Scientist: The target is a STAS-like domain-containing protein from Bacteroides, with this sequence: MYMIKLYDVMSGRDFPDAGRHLHDLMVDNANSDKIIINLDGVSLLPSMFLNVSIGRFIDRYGVEYLKRKISFINITKSQAERMKEYIDRYSN

The starting nanobody, numbered sequentially along its chain, is: EVQLVESGGGLVQTGDSLRLSCAASGSLIGLDFMAWFRQAPGKQRELVARVNGDGSTEYADFAKVRFTISRDTAKQTVYLQMSSLRPEDTAVYYCAVEIELVLYWGQGTQVTVSS

A model of the two together, with the target as the first chain:
């Protein structure tokens, strides 16, 4: 498995740049059995971040691949519900 | 919200079998999978096997022949049957449960295989 600390991804970057960086980390480590995105210390997940990270990954590889490859830890219930709703709009 | 308790680890000899158990407390509504991972000293944690919500299973290559994952849905428990154990199987084995893309870990159970 490969751990991504989202706080570190966002540090020193605006949201579009952070989103592209997260996307690149997910692609570069897609050979791992699991990629774990750790949200500790992260409060905001705006659409322009999600669109260029999670959305771009789904556009390229499909939602079923994302669900198999990506997991979240240290995520609040409201963030998890938002993330699920974001991802579900790509379902079939 | 979800708590996981692993059991069944221990010290065994090469060629022995061992069955690990992991009981989940809390709601498993929205379950993606239940799984076993392992972490050997100085190595990264790696997937051993998982059982998906639909009952399908997936195995790491090293586990395909010697290990079997199964689930008791009524007890909310996942098992790992390990056969023909080798010294390289020595690791801490972690139960994992994913619910709607959120991953929960157990505290781990030590498996040590002596030659």
């Amino acid at each position: 498995m490969y751990m991504i600390k989202l706080y570190d991804v966002m540090s020193g970057r605006d949201f579009p740049d952070a989103g592209r960086h997260l996307h690149d980390l997910m692609v570069d480590n897609a050979n791992s059995d699991k990629i774990i995105i750790n949200l500790d210390g992260v409060s905001l997940l705006p659409s322009m971040f999600l669109n260029v990270s999670i959305g771009r990954f789904i556009d390229r590889y499909g939602v079923e691949y994302l669900k198999r490859k990506i997991s979240f830890i240290n995520i609040t219930k409201s963030q998890a519900e938002r993330m699920k709703e974001y991802i579900d709009r790509y379902s079939n | 919200e979800v708590q996981l308790v692993e059991s069944g680890g221990g010290l065994v000899q090469t060629g022995d079998s061992l069955r690990l158990s992991c009981a989940a407390s809390g709601s498993l509504i929205g379950l993606d999978f239940m799984a076993w991972f392992r972490q050997a000293p100085g190595k990264q944690r790696e997937l051993v096997a998982r059982v998906n919500g639909d009952g399908s299973t997936e195995y790491a290559d090293f586990a395909k022949v010697r290990f079997t994952i199964s689930r008791d849905t009524a007890k909310q428990t996942v098992y790992l049957q390990m056969s023909s154990l080798r010294p390289e199987d020595t690791a801490v084995y972690y139960c994992a449960v994913e619910i709607e893309l959120v991953l929960y870990w157990g505290q781990g159970t030590q498996v040590t295989v002596s030659s």

Colleague: All structures and outcomes here are computed rather than measured, so each change in binding reflects how a model judges that variant's interface.

Scientist: The first candidate is p.Phe33Trp in the nanobody's CDR1, where phenylalanine rests against the target's Lys34. What happens?

Colleague: It is predicted to diminish binding, so the starting sequence remains the working design. Tryptophan still meets Lys34, but the binder's Glu100 loses its salt bridge to target Lys84. The larger ring may nudge the nanobody out of position.

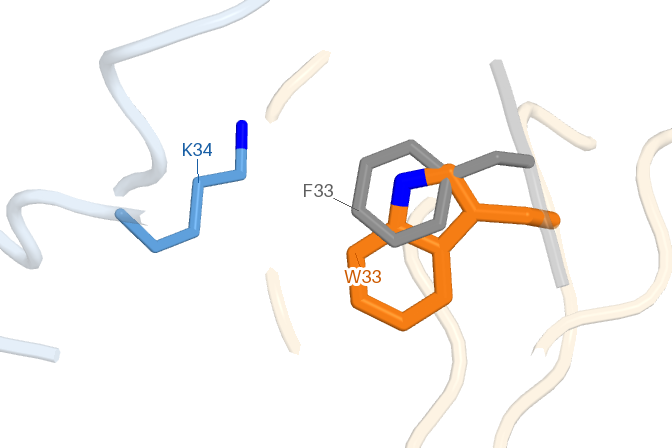
The p.Phe33Trp swap beside Lys34, with the old side chain gray, the new one orange and target residues blue. Only one of the repeated predictions is pictured each time, with dashes for its possible hydrogen bonds; the discussion ignores those that don't recur across predictions.

Scientist: What about p.Glu98Gln with p.Glu100Trp, in CDR3? Glu98 forms a salt bridge with target Lys34 and a hydrogen bond with Ser71, while Glu100 pairs with Lys84.

Colleague: The pair is predicted to boost binding and joins the working design. Gln98 hydrogen-bonds to target Lys34, Ser71 and the backbone of Lys67 and Ile70, while Trp100 lies against Lys84 and Asp88. The binder's Asp32 also gains a salt bridge to Lys67. Unlike glutamate, glutamine can donate hydrogen bonds to backbone carbonyls, which may help, though either swap could be responsible.

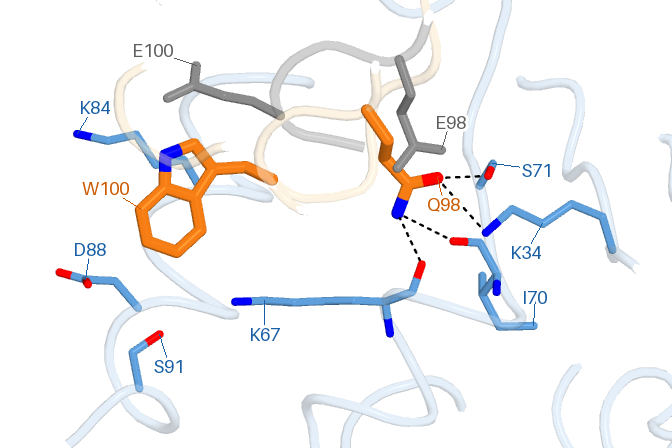
The p.Glu98Gln and p.Glu100Trp swaps among target residues including Lys34, Ser71 and Lys84.

Scientist: Take p.Val102Tyr with p.Leu103Ile, also in CDR3. Val102 touches target Ile75. Leu103 sits against Ser71 and shares a backbone hydrogen bond with Phe72, on a target strand.

Colleague: Together they are predicted to diminish binding sharply, and neither is kept. The model cannot place the nanobody with confidence. Tyrosine may be too bulky, or isoleucine's branch near the backbone may disturb the pairing with that strand.

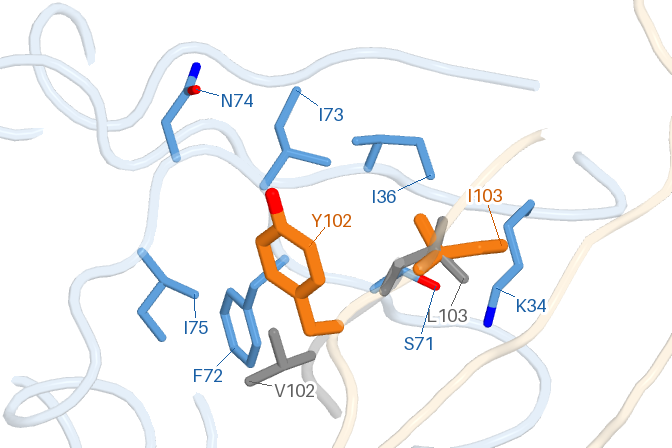
The p.Val102Tyr and p.Leu103Ile swaps near target Ser71, Phe72 and Ile75.

Scientist: How does p.Leu101Phe fare? This CDR3 leucine nestles among target Leu66, Lys67, Phe72, Met83 and Ile87, and its backbone also bonds to that of Phe72.

Colleague: Phenylalanine is predicted to diminish binding, so leucine stays. The ring keeps most of those neighbors but misses Met83. The binder also loses Asp32's salt bridge and Gln98's bond to Ile70, suggesting that a rigid ring fits this largely hydrophobic pocket poorly and shifts nearby residues.

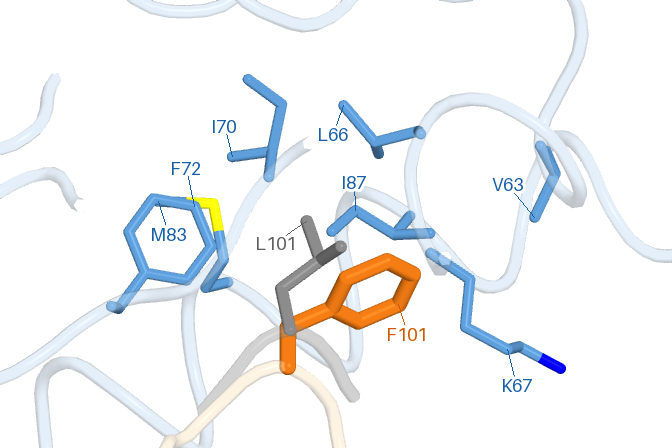
The p.Leu101Phe swap amid target residues including Leu66, Phe72, Met83 and Ile87.

Scientist: And p.Leu103Arg, replacing the leucine that lies along target Ser71 and Phe72?

Colleague: That is predicted to diminish binding severely and is set aside. No reliable arrangement of the complex emerges. A long, positive side chain probably suits neither the nearby target isoleucines nor Lys34.

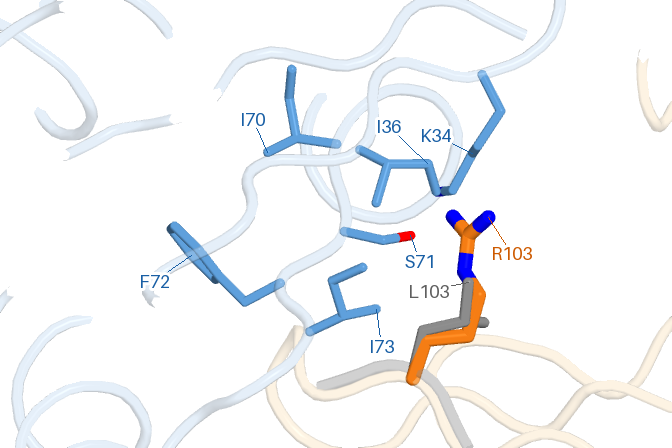
The p.Leu103Arg variant laid onto the earlier design's pose, near target Lys34, Ile36, Ser71 and Ile73.

Scientist: Consider p.Arg50Leu with p.Gln98Arg. In CDR2, Arg50 touches target Arg68 and bonds to its backbone, despite the like charges of Arg68 and Lys34 close by. Gln98 bonds to Lys34, Ser71 and the backbone of Lys67 and Ile70.

Colleague: This candidate is predicted to diminish binding, leaving the working design as it is. Leu50 only grazes Lys34. Arg98 keeps the bonds to Ser71 and the backbone but not to Lys34, and the binder's Asp32 and Phe33 lose their lysine contacts. Removing Arg50's contacts or adding a positive charge near the lysines could each explain it.

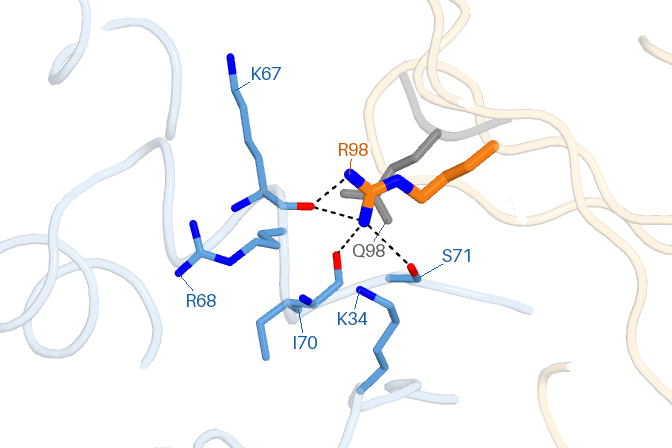
The p.Gln98Arg swap near target Lys34, Lys67, Arg68, Ile70 and Ser71.

Scientist: What does p.Trp100Ser do, given that the tryptophan lies against target Lys84 and Asp88?

Colleague: Predicted binding is essentially unchanged, and Trp100 stays. Serine touches only Lys84, so the large ring seems dispensable. The earlier gain may owe more to Gln98, or to removing Glu100, than to tryptophan itself.

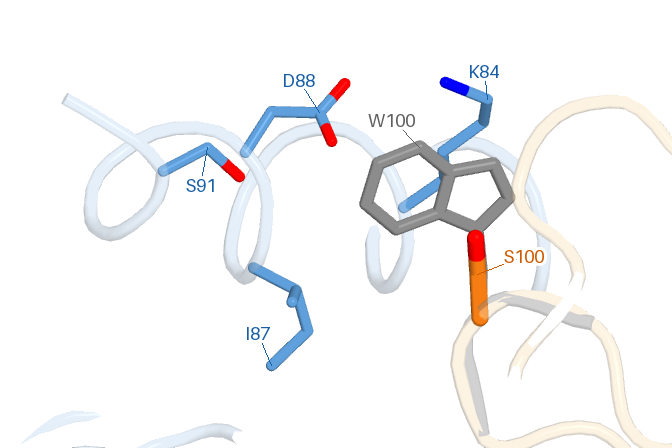
The p.Trp100Ser swap beside target Lys84, Ile87, Asp88 and Ser91.

Scientist: Suppose p.Phe33Val is paired with p.Leu103Ile. Phe33 leans on target Lys34, and Leu103 runs along Ser71 and Phe72.

Colleague: The combination is predicted to diminish binding and is dropped. Val33 has no lasting contact with the target, and the binder's Asp32 lets go of Lys67. Ile103 keeps the Ser71 contact and the backbone bond while adding Ile73. That points tentatively to the shorter residue at 33, although neither swap is isolated.

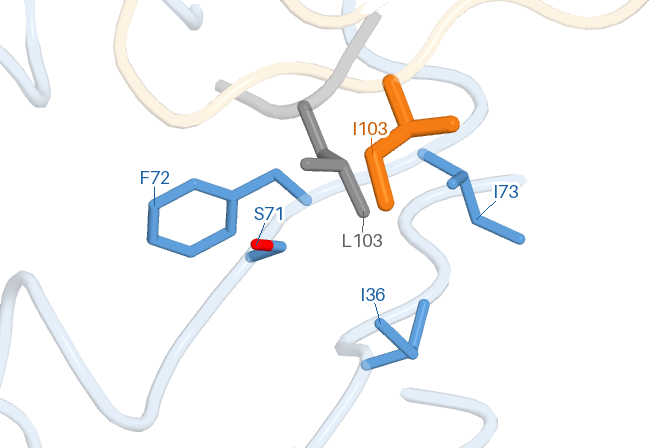
The p.Leu103Ile swap beside target Ile36, Ser71, Phe72 and Ile73.

Scientist: What about p.Leu101Gln, in the pocket that leucine fills between target Leu66, Phe72, Met83 and Ile87?

Colleague: Glutamine is predicted to diminish binding, so it isn't adopted. It adds hydrogen bonds to the backbone of Leu66 and Ile70, but loses Met83. As with phenylalanine, Asp32's salt bridge and Gln98's bond to Ile70 disappear. The new polar bonds apparently cannot make up for leucine's hydrophobic fit.

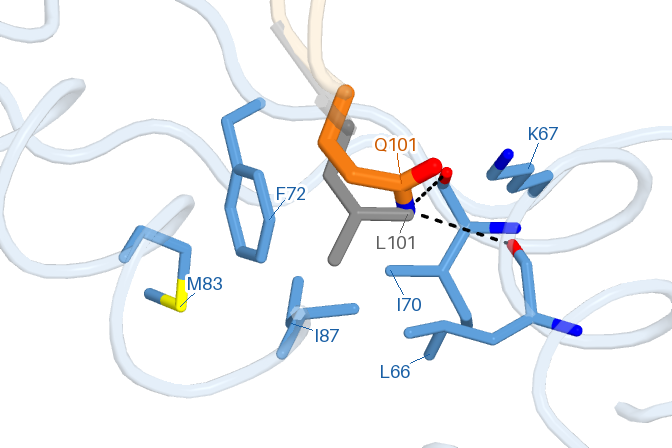
The p.Leu101Gln swap among target residues including Leu66, Ile70, Phe72 and Met83.

Scientist: In CDR2, Glu58 forms a salt bridge with target Arg68. What comes of p.Glu58Tyr?

Colleague: It is predicted to boost binding, and Tyr58 enters the working design. The tyrosine makes no steady target contact itself. Instead, the binder's Asn52 settles against Arg68 and Asp54 takes over the salt bridge, while Arg50 loses its backbone bond there. The benefit may be indirect, with Arg68 finding better partners.

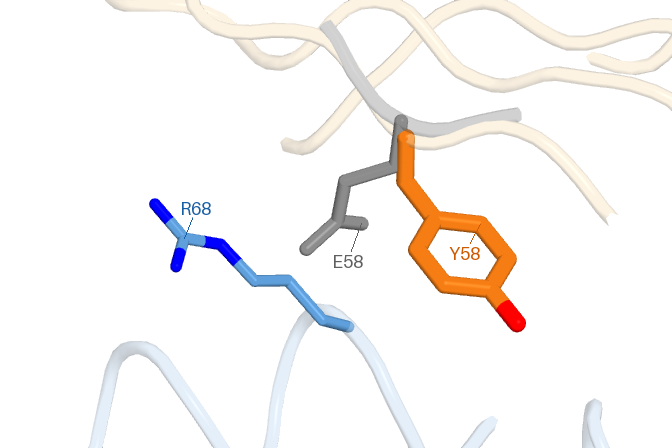
The p.Glu58Tyr swap near target Arg68.

Scientist: And p.Val102Ala? That CDR3 valine now touches target Ile75 and Ala80.

Colleague: Alanine is predicted to boost binding and is carried forward too. It touches only Ile75. Elsewhere, the binder's Tyr58 gains a hydrogen bond to target Asp33, while framework Leu47 loses its hold on that residue. A smaller side chain may let the loop settle more comfortably, though the contacts give no clear explanation.

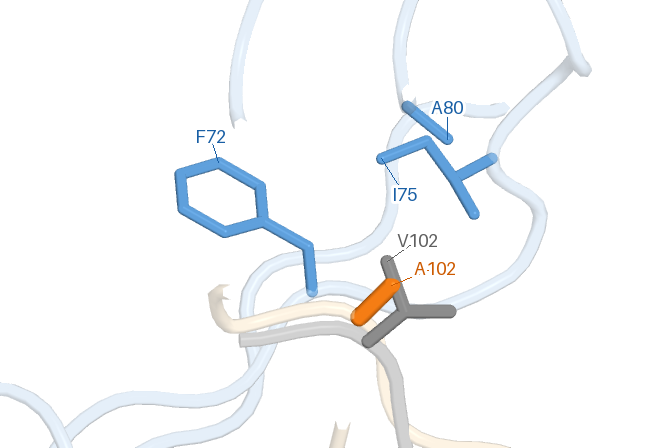
The p.Val102Ala swap beside target Phe72, Ile75 and Ala80.

Scientist: Take p.Asp32Ala with p.Tyr104Phe. Asp32, in CDR1, has the salt bridge to target Lys67, and Tyr104, in CDR3, rests on Ile75.

Colleague: These swaps are predicted to diminish binding greatly, so both are discarded. Neither new residue keeps a steady target contact, and the binder's Arg50 and Asn52 come away from Arg68. Losing the charge pair could loosen that whole side, but the missing tyrosine hydroxyl might also matter.

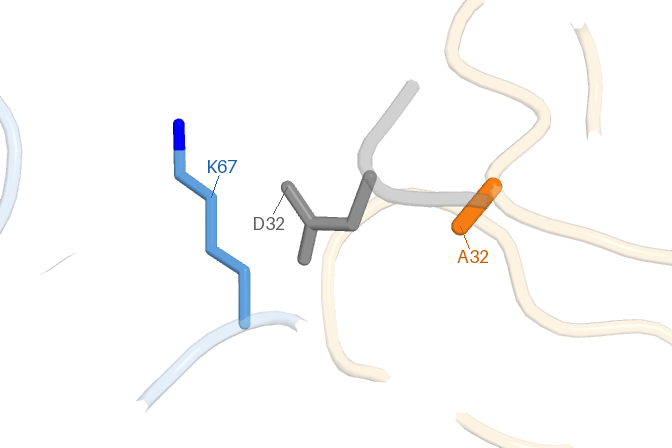
The p.Asp32Ala swap near target Lys67.

Scientist: What if the only swap is p.Tyr104Asp, replacing the ring that touches target Ile75?

Colleague: Binding is predicted to hold about level, and the working design keeps Tyr104. Aspartate makes no persistent contact, so the Ile75 touch looks expendable. That makes the loss of Asp32 the likelier cause of the previous drop.

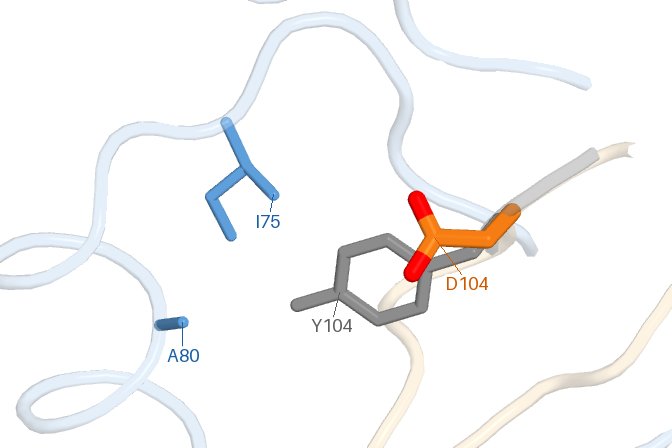
The p.Tyr104Asp swap near target Ile75 and Ala80.

Scientist: How about p.Asp32Tyr with p.Leu103Ile? Asp32 pairs with target Lys67, while Leu103 now touches Ser71 and Ile73 and keeps its backbone bond to Phe72.

Colleague: The pair is predicted to diminish binding steeply and isn't retained. The model finds no convincing way to seat the nanobody. Ile103 allowed a defined complex in an earlier candidate, so suspicion falls more on removing the acid at 32, though both may contribute.

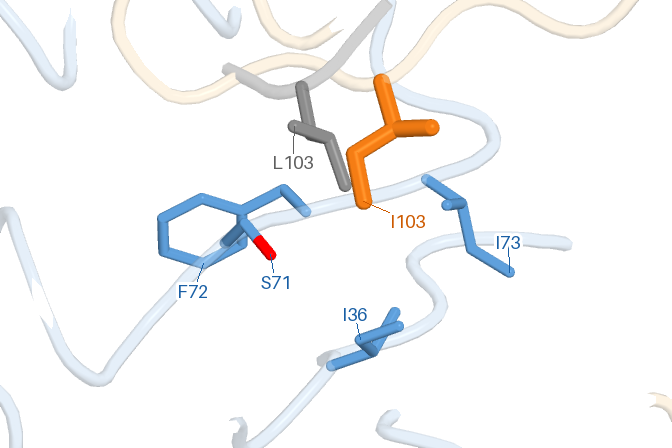
The p.Leu103Ile swap near target Ile36, Ser71, Phe72 and Ile73.

Scientist: What happens with p.Leu101Lys, where leucine contacts target Leu66, Lys67, Phe72, Met83 and Ile87?

Colleague: Lysine is predicted to diminish binding drastically, so leucine remains. The nanobody's position becomes uncertain. Burying a positive charge in a hydrophobic pocket, next to Lys67, would probably be costly.

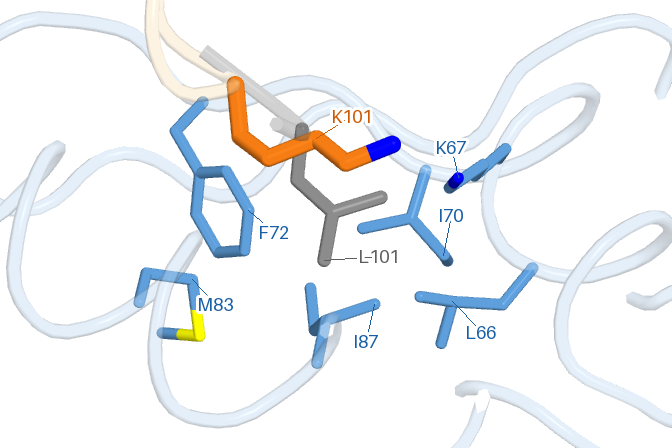
The p.Leu101Lys swap amid target residues including Leu66, Lys67, Phe72 and Met83.

Scientist: And p.Leu101Ile, in that same pocket and with that backbone bond to target Phe72?

Colleague: It too is predicted to diminish binding sharply and is left out. No dependable complex appears, although isoleucine matches leucine in size and is also hydrophobic. Shape seems to matter, since a branch closer to the backbone may crowd the entrance or fail to fill the pocket.

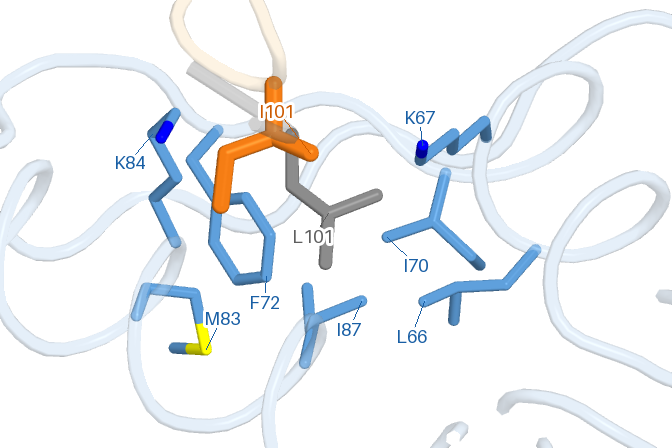
The p.Leu101Ile swap among target residues including Leu66, Phe72, Met83 and Ile87.

Scientist: Suppose p.Asp32Ile accompanies p.Leu101Ile, changing both the partner of target Lys67 and the residue in the pocket.

Colleague: That candidate is predicted to diminish binding heavily, and the working design stands. Again the model cannot settle on a placement. Ile101 alone already has that effect, so this says little about position 32.

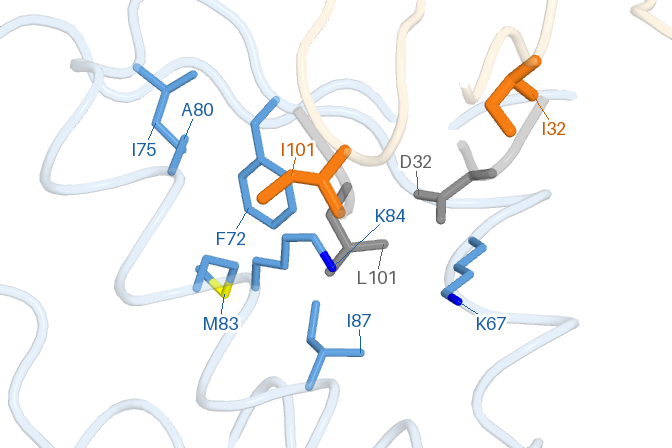
The p.Asp32Ile and p.Leu101Ile swaps with target residues including Lys67, Phe72, Met83 and Ile87.

Scientist: What about p.Asp32Leu by itself, at the salt bridge to target Lys67?

Colleague: Leucine is predicted to diminish binding severely, so Asp32 stays. The nanobody has no trustworthy position on the target. Leucine is roughly aspartate's size but cannot pair with lysine, which suggests the charge matters and fits the other swaps at 32.

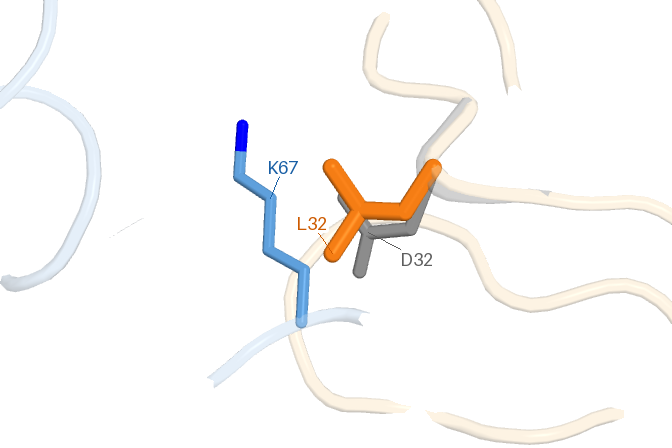
The p.Asp32Leu variant laid onto the earlier design's pose, near target Lys67.

Scientist: Which design comes out best overall?

Colleague: The one carrying p.Glu58Tyr, p.Glu98Gln, p.Glu100Trp and p.Val102Ala. It is predicted to boost binding greatly over the start, with a confidently modelled interface. Its sequence is: EVQLVESGGGLVQTGDSLRLSCAASGSLIGLDFMAWFRQAPGKQRELVARVNGDGSTYYADFAKVRFTISRDTAKQTVYLQMSSLRPEDTAVYYCAVQIWLALYWGQGTQVTVSS

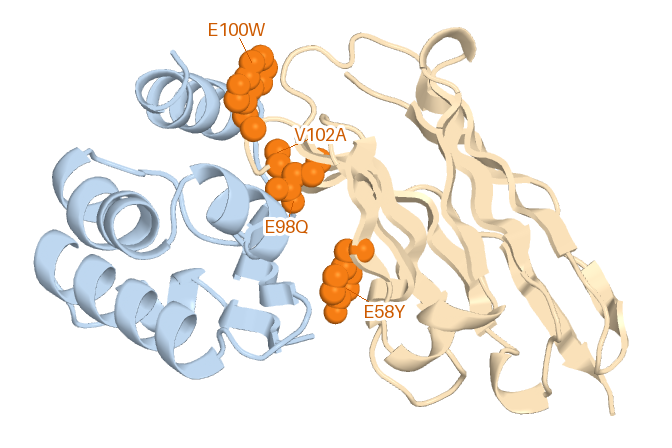
The whole final complex, with the target pale blue, the binder pale orange and side chains that differ from the start as orange spheres.

Scientist: So what does this target want from a binder?

Colleague: The predictions favor a CDR3 whose backbone pairs with target Phe72 through binder positions 101 and 103. Position 101 is best served by leucine, filling the pocket of Leu66, Phe72, Met83 and Ile87, as aromatic, polar, charged and differently branched replacements all fare worse. Leucine is also favored at 103, with a small residue at 102 and glutamine at 98 to bond with target Ser71 and the nearby backbone.

Around that core, they favor acids facing the target's positive residues, above all Asp32 opposite Lys67, with Asp54 meeting Arg68. Not every salt bridge is worth keeping, as tyrosine outperforms glutamate at 58. Phenylalanine suits binder position 33, against target Lys34, while 100 and 104 appear tolerant. The main things to avoid are removing the acid at 32, reshaping Leu101, and putting a positive charge at 101 or 103.